# Shaping a nanobody against a Prevotella helicase-associated domain-containing protein

Our target is a helicase-associated domain-containing protein from Prevotella.

Target sequence: MAEKKSRAEAWQDKYDALCAYVKVHRQFPDKKKEESRGLLNWWKYNKKRIKQGKMDQRRIEMLQKLSDMRDEAYIKF

Starting nanobody, numbered sequentially: QVQLQESGGGLVQAGGSLRLSCAVSGIAVSLFNMYWYRQAPGKQRELVAIILRSGKLVYADSAKGRFTISRDNTKNTVYLQMDNLKPEDTAVYYCNAEKGSLDYWGQGTQVTVSS

Backbone model:
């Protein structure tokens, strides 16, 4: 039987994937690649939820840590 | 008691290959994000390859196409296959297991690539 991935596990997997890329490359993936668009859309969705006050403090801190790993030259809103 | 033990390093000629192993006890590698780092003399430690808990792989540009990270959950071991080695790959290679606040390191294994 295939086990369903929980919403929390799915979120963590996306976080880990983007975080791993940034740890290596110091920037977000190229949006022109299909696999990268999913991660970039996920990032934008989370930023929207933060602005709406719909995200818990733990995840806000995780996303901030991820963002801080980027080279300042590559950070864009 | 968590222990990460690297092995498989040594002296090899340029163009050669080595397979590093990271044998892990005390935790299941399948539940952790696993990393290979390296540090050459006089340089900062740098990330080489990642295998995430999900199975996703990420490589530094210097390793891409030459190195392959893999995991054997039955042996609780992570590997770094290094092909077409160059003198600039000379470094101490470290295995790292990370999960949230948990962060465990091995002692490192020396890789020396001669011309």
């Amino acid at each position: 039987m295939a086990e369903k991935k929980s919403r929390a596990e799915a979120w963590q997997d996306k976080y880990d994937a983007l975080c791993a890329y940034v740890k290596v490359h110091r920037q977000f993936p190229d949006k022109k690649k299909e696999e990268s668009r999913g991660l970039l859309n996920w990032w934008k969705y989370n930023k929207k939820r933060i602005k709406q006050g719909k995200m818990d403090q733990r995840r806000i801190e995780m996303l901030q840590k991820l963002s801080d790993m980027r080279d300042e030259a590559y950070i864009k809103f | 008691q968590v222990q990460l033990q690297e092995s498989g390093g040594g002296l090899v000629q340029a163009g050669g290959s080595l397979r590093l192993s990271c044998a892990v006890s005390g935790i299941a590698v399948s539940l952790f994000n696993m990393y290979w780092y390296r540090q050459a003399p006089g340089k900062q430690r740098e990330l080489v390859a990642i295998i995430l808990r999900s199975g996703k792989l990420v490589y530094a540009d210097s390793a891409k196409g030459r190195f392959t990270i893999s995991r054997d959950n039955t042996k609780n071991t992570v590997y770094l296959q290094m092909d077409n080695l160059k003198p600039e790959d000379t470094a101490v290679y470290y295995c790292n297991a990370e999960k949230g606040s948990l962060d465990y390191w091995g002692q490192g294994t020396q890789v020396t690539v001669s011309s």

Every structure and outcome here comes from a prediction model, and none has been measured.

## 1. N33S/S54D

We begin with two binder mutations, N33S in CDR1 and S54D in CDR2. In the parent, our best design so far, N33 grazes target D16 and S54 grazes target D13.

Predicted affinity falls sharply. The model cannot place the variant reliably, perhaps because the new aspartate brings negative charge toward an acidic stretch of target helix. We keep the parent.

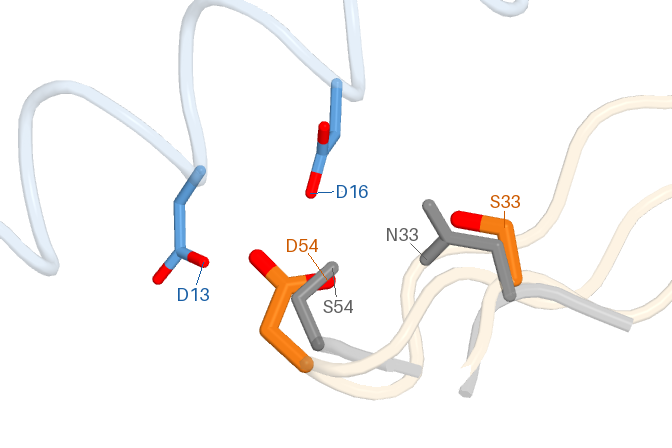
N33S/S54D beside target D13 and D16, with old side chains gray, new ones orange and target residues blue. The close-ups each come from a single predicted structure, whose polar contacts are dashed; the text goes by what most predictions agree on, which may be fewer bonds.

## 2. N33R/Y35E

Next comes N33R/Y35E. Binder N33 lies at the edge of target D16, while Y35 hydrogen bonds to target K23.

The modelled interaction gets much weaker, and no dependable arrangement emerges. Both new charges look complementary on paper, so charge matching alone is apparently not enough.

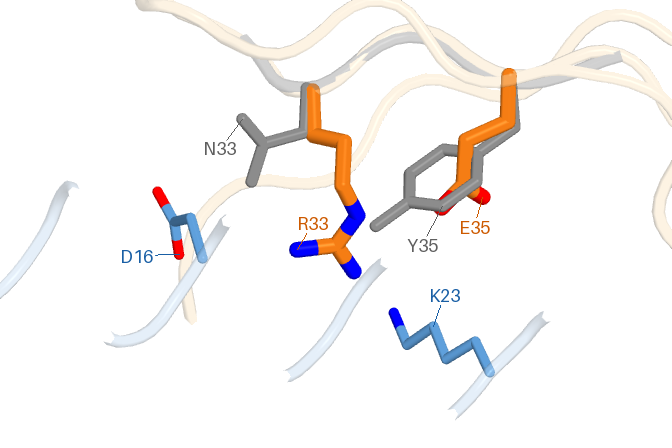
N33R/Y35E laid onto the parent's pose, with target D16 and K23.

## 3. Y35Q/R53A

With Y35Q/R53A we change two polar contacts: the tyrosine's hydrogen bond to target K23 and the arginine's salt bridge with target D13.

Predicted affinity falls. Binder Q35 still hydrogen bonds to the lysine, and binder E98 gains a salt bridge to it. But A53 has no lasting partner, and binder K56 leaves target A17. Those CDR2 losses may outweigh the gain.

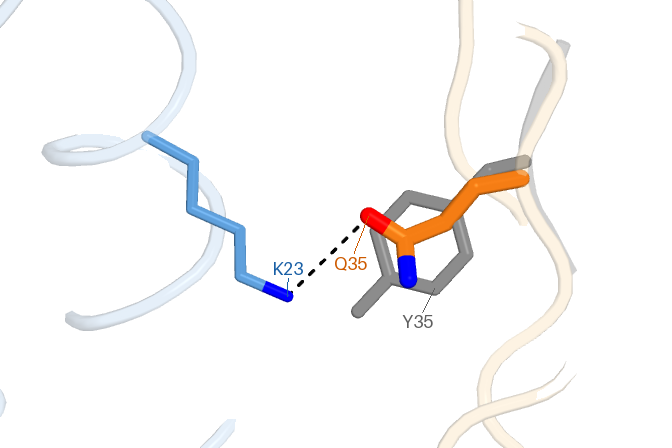
Y35Q with target K23.

## 4. R53S/S54P/Y59N

Now take R53S/S54P/Y59N, all in CDR2. Binder R53 pairs with target D13, S54 brushes that same residue, and Y59 skims target V24 and H25.

We see a large fall in predicted affinity, with no trustworthy pose. Proline restricts the backbone and could distort the loop, although we cannot separate it from its companions.

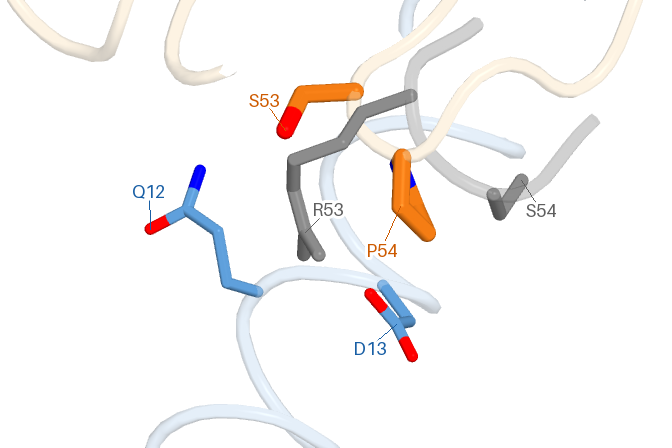
R53S/S54P near target Q12 and D13.

## 5. N33R/R53Y

N33R/R53Y puts an arginine where the binder lightly touches target D16 and removes the one that bridges to target D13.

The modelled interaction is far weaker, and the binder's placement becomes uncertain. An arginine at 33 may fit poorly, but we have no contacts to confirm that.

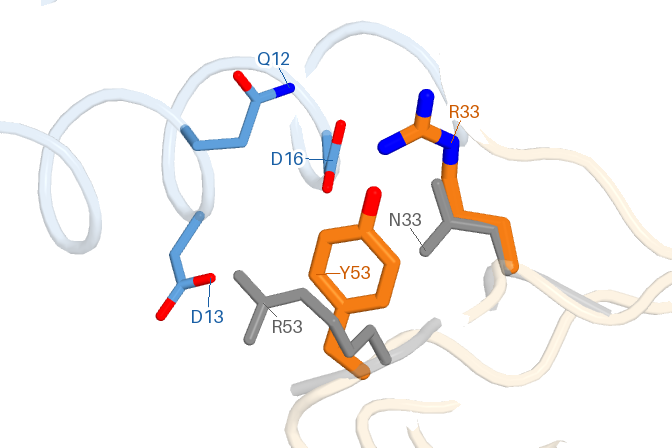
N33R/R53Y superimposed on the parent's pose, with target Q12, D13 and D16.

## 6. N33Y/Y35F

What about N33Y/Y35F? The binder's asparagine only just reaches target D16, and its tyrosine hydrogen bonds to target K23.

Predicted affinity drops steeply, leaving no reliable complex to inspect. Phenylalanine lacks the hydrogen-bonding hydroxyl, and a tyrosine at 33 adds bulk; either could be responsible.

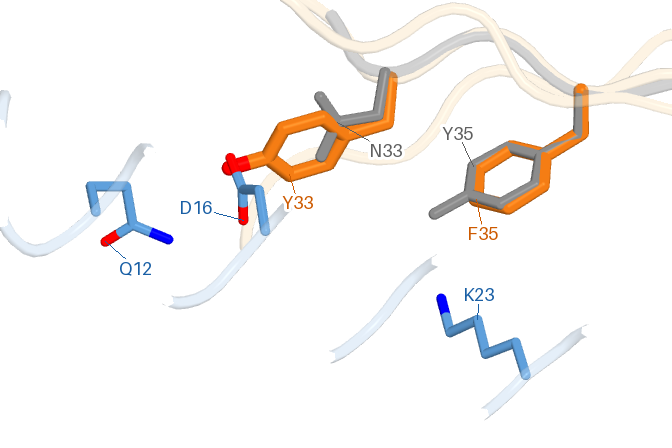
N33Y/Y35F laid onto the parent's pose, beside target Q12, D16 and K23.

## 7. L52W/R53E

L52W/R53E changes a leucine that rests on target D16, A17 and A20, along with the arginine paired with target D13.

Here the modelled interaction weakens greatly, and the model settles on no clear pose. Tryptophan may be too large against the helix, and glutamate may repel the target's aspartates.

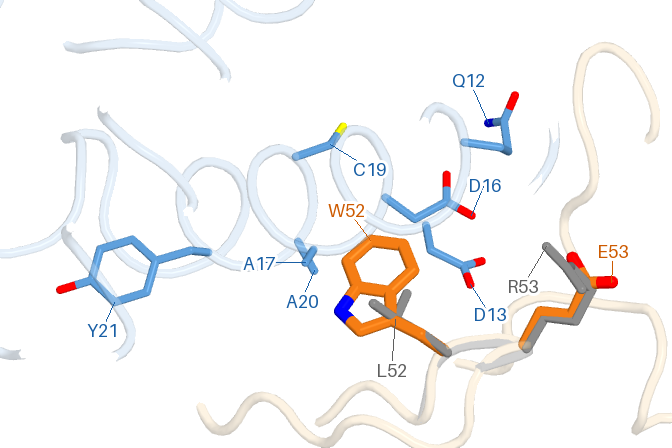
L52W/R53E overlaid on the parent's pose, with target residues including D13, D16, A17 and A20.

## 8. L52T/Y59R

In L52T/Y59R, we again replace the leucine lying against target D16, A17 and A20, this time with the tyrosine that skims target V24 and H25 changing too.

Predicted affinity goes down. The pose is uncertain, so we can only suggest a reason: threonine, smaller and more polar, may cover the target's alanines less well.

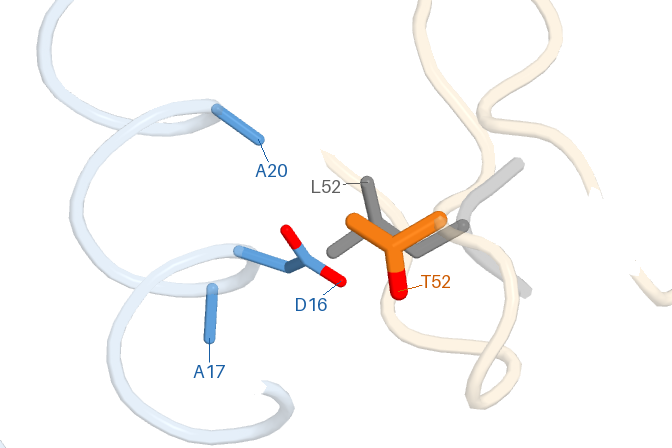
L52T with target D16, A17 and A20.

## 9. L52I/K56F

Consider L52I/K56F. Binder L52 contacts target D16, A17 and A20, and binder K56 leans on A17 as well.

The modelled interaction gets stronger. I52 keeps target D16 and A17, while F56 spans target A17 and L39. Elsewhere, binder S54 settles against target D13, binder V58 reaches target Y21, and binder Y59 gains a backbone hydrogen bond to target H25. An aromatic ring plausibly suits the nonpolar alanine and leucine better than lysine does, though the two mutations share the credit. We carry both forward.

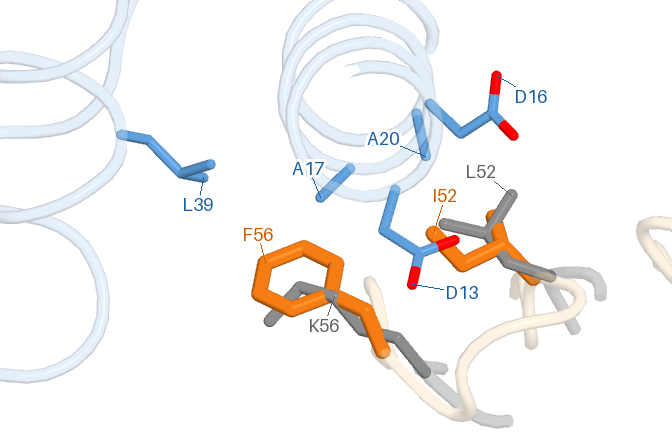
L52I/K56F among target D13, D16, A17, A20 and L39.

## 10. S54T/Y59M

On this new parent we try S54T/Y59M. The serine sits against target D13, and the tyrosine makes that backbone hydrogen bond to target H25.

Predicted affinity rises. T54 stays on target D13, M59 loses the hydrogen bond and merely grazes target V24 and H25, and binder V58 now contacts that histidine. The loop may sit more snugly, but the contacts do not fully explain the gain. Both mutations join the parent.

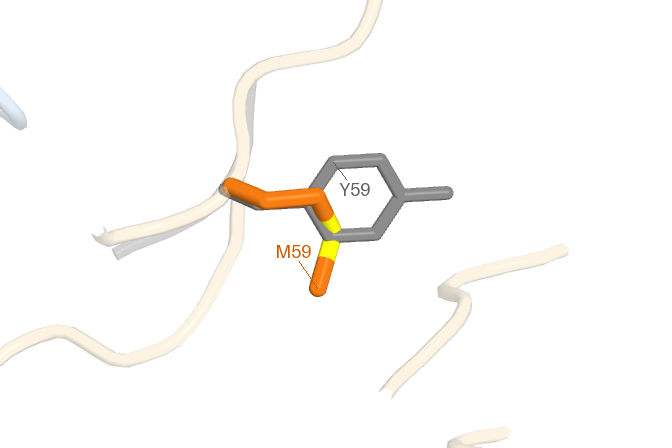
Y59M, with no target residue close enough to be drawn.

## 11. A28P/N33H

A28P/N33H takes us back to CDR1, where neither old residue has a consistent target contact in this parent.

Predicted affinity is essentially unchanged. H33 rests against target D16, while P28 stays out of contact. An added contact evidently need not bring a net benefit, and the parent stays.

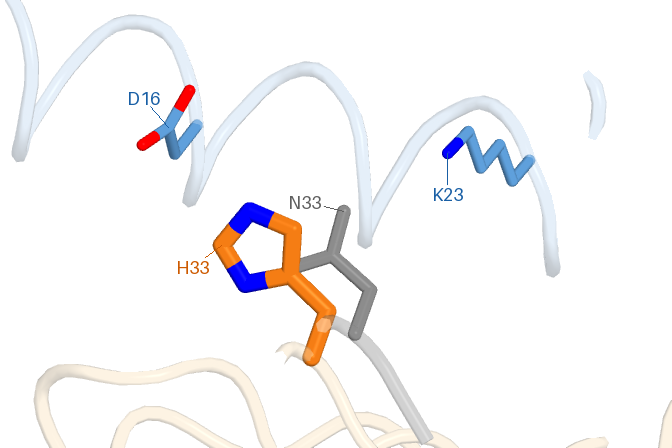
N33H with target D16 and K23.

## 12. I52L/F56S

Now for I52L/F56S. Binder I52 touches target D16 and A17, and F56 covers target A17, A20 and L39.

The modelled interaction becomes much weaker. L52 adds target A20, but S56 holds on to nothing, and binder V58 loses target Y21 and H25. Binder K64 also moves away from the like-charged target K33, which is not enough to compensate. Losing the ring's nonpolar surface is a likely cause.

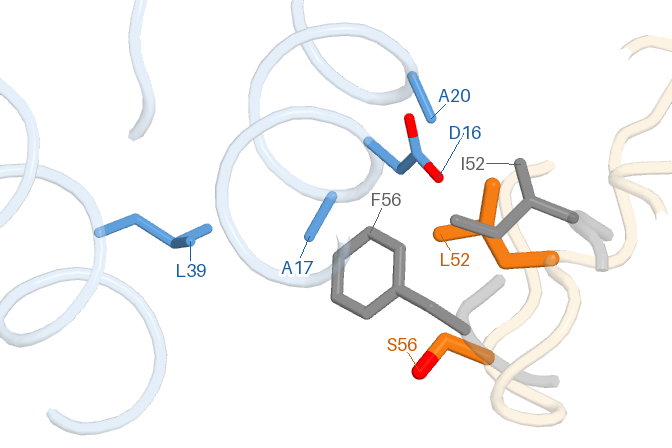
I52L/F56S beside target D16, A17, A20 and L39.

## 13. F32Y/M34L/I52L

F32Y/M34L/I52L changes two CDR1 residues without stable target contacts, plus the isoleucine on target D16 and A17.

The modelled interaction holds about level. Y32 and L34 remain disengaged, L52 adds target A20, and binder V58 loses target H25. Leucine therefore seems acceptable at 52, which points to F56S as the main trouble in the previous variant. We retain the parent.

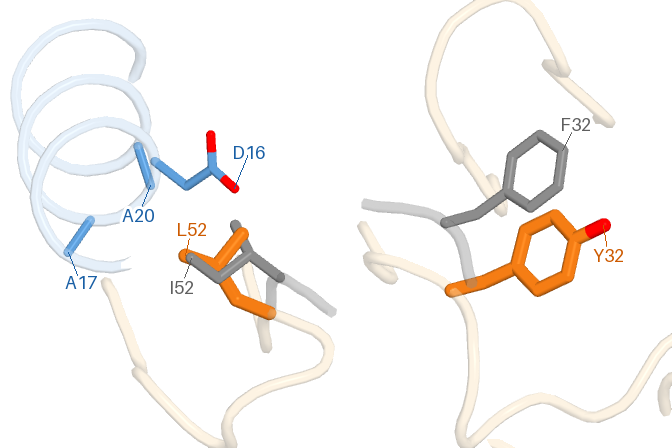
F32Y/I52L with target D16, A17 and A20.

## 14. Y35N/I52Y/F56Y

Y35N/I52Y/F56Y alters the hydrogen bond partner of target K23, the isoleucine on target D16 and A17, and the ring over target A17, A20 and L39.

Predicted affinity falls a long way, and no convincing pose remains. Asparagine may be too short, Y52 too bulky, or the hydroxyl of Y56 unwelcome on a nonpolar patch.

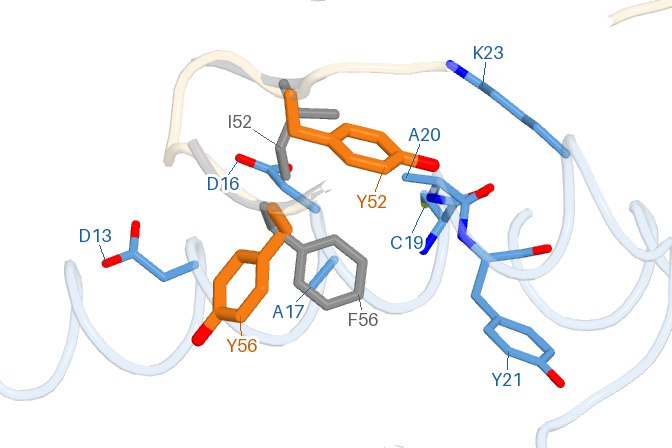
I52Y/F56Y laid onto the parent's pose, with target residues including D16, A17, A20 and Y21.

## 15. I52V/R53M

Our next variant is I52V/R53M. The isoleucine lies against target D16 and A17, and the arginine forms its salt bridge with target D13.

The result is a much weaker modelled interaction. V52 only brushes target D16 and A20, M53 finds no regular partner, and binder V58 loses target H25. Valine may be too short to fill the space, though its effect is entangled with the lost salt bridge.

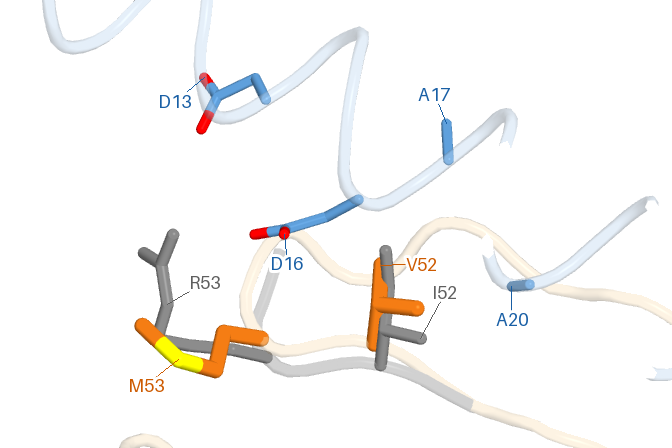
I52V/R53M near target D13, D16, A17 and A20.

## 16. N33H/M34L/R53T

In N33H/M34L/R53T, the first two positions start without persistent target contacts, while binder R53 bridges to target D13.

Predicted affinity goes up. H33 lies against target D16, and neither L34 nor T53 keeps a target contact, so the salt bridge is dispensable in this setting. N33H and M34L each appear in earlier neutral variants, suggesting that R53T or the combination matters; the contacts do not tell us why. All three are carried forward.

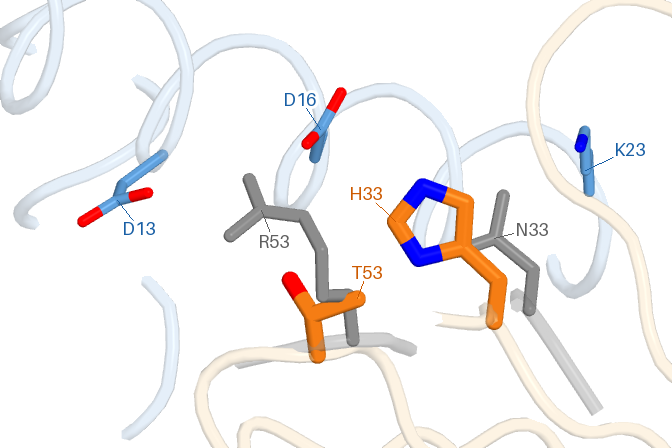
N33H/R53T with target D13, D16 and K23.

## 17. Y35D/F56L

Y35D/F56L replaces the tyrosine hydrogen bonded to target K23 and the phenylalanine resting on target A17 and L39.

The modelled interaction gets weaker. D35 forms a salt bridge with target K23, but L56 retains only target A17. Leucine's shorter reach may be costly, and so may stripping water from the new aspartate. We stay with the parent.

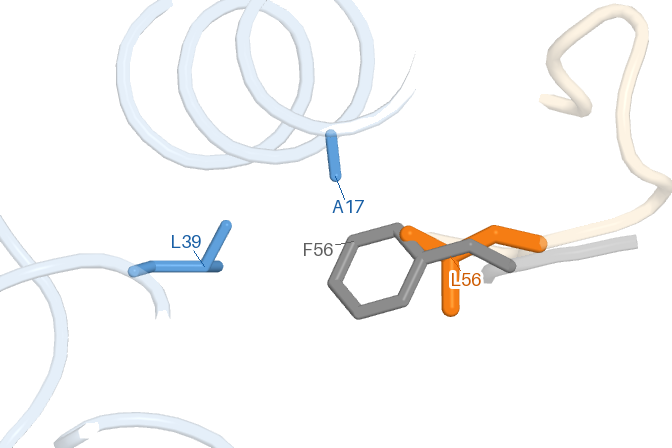
F56L beside target A17 and L39.

## 18. Y35H/I50K/E98R

Y35H/I50K/E98R changes three binder residues around target K23. In this parent, Y35 hydrogen bonds to it, E98 in CDR3 forms a salt bridge with it, and I50 in CDR2 touches it along with target A20 and V24.

Predicted affinity plunges, and the model cannot position the binder with confidence. Two new positive charges near a lysine probably repel it, and K50 also replaces a nonpolar contact.

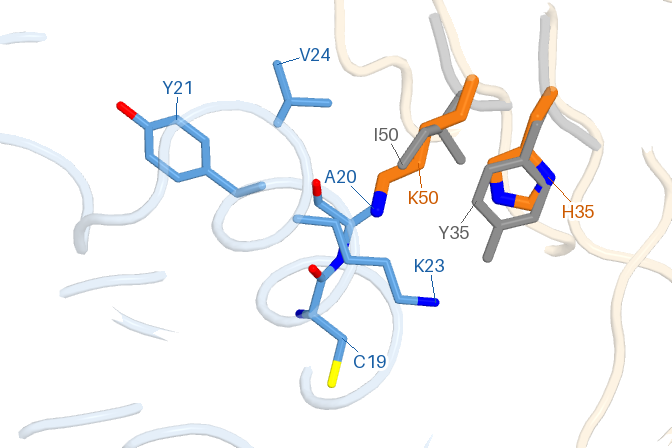
Y35H/I50K overlaid on the parent's pose, with target residues including A20, K23 and V24.

## 19. I52M/E98D

I52M/E98D changes the isoleucine against target D16 and A17 and the glutamate paired with target K23.

The modelled interaction weakens sharply, with no reliable pose. Both mutations preserve chemical character, so geometry may be the issue: aspartate has less reach, and methionine is more flexible than branched isoleucine. Neither is kept.

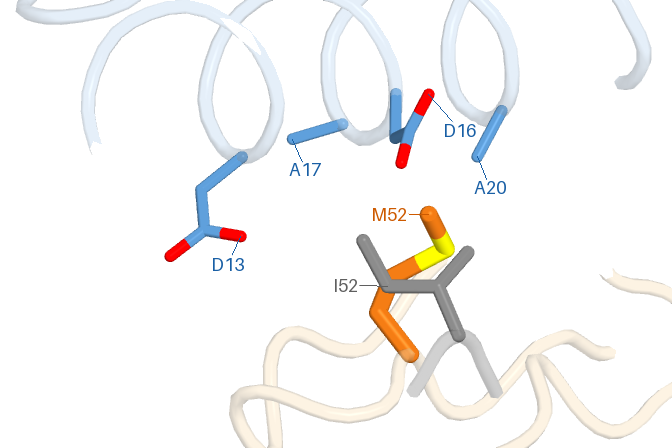
I52M with target D13, D16, A17 and A20.

## What this target wants

The best design overall is variant 16, carrying N33H/M34L/L52I/R53T/S54T/K56F/Y59M. Its predicted affinity is far above that of the starting nanobody, and its interface is modelled with moderate confidence.

Final sequence: QVQLQESGGGLVQAGGSLRLSCAVSGIAVSLFHLYWYRQAPGKQRELVAIIITTGFLVMADSAKGRFTISRDNTKNTVYLQMDNLKPEDTAVYYCNAEKGSLDYWGQGTQVTVSS

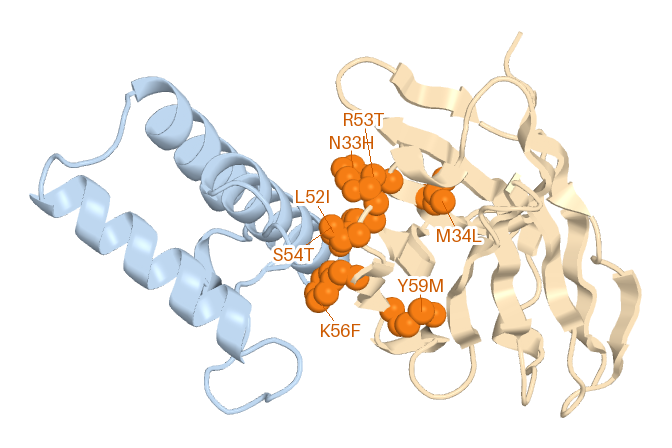
The whole final complex, with the target pale blue, the binder pale orange and side chains that differ from the start as orange spheres.

The predictions favor a largely nonpolar CDR2 against the target's helical surface. That means isoleucine or leucine at binder position 52, over target D16 and A17, and phenylalanine at 56, reaching target A17 and L39. Binder I50, V58 and framework L47 extend the contact across target A20, Y21, K23, V24 and H25.

Around that core, they favor binder Y35 and E98 as hydrogen bond and salt bridge partners for target K23. On the acidic side, binder H33 and T54 rest on target D16 and D13, respectively, without needing an arginine at 53.

They disfavor variants with aromatic, smaller or more flexible residues at 52, smaller residues at 56, replacements for Y35, acids near target D13, or positive charges near target K23. Because every variant changes several residues at once, these preferences remain inferences from predicted combinations.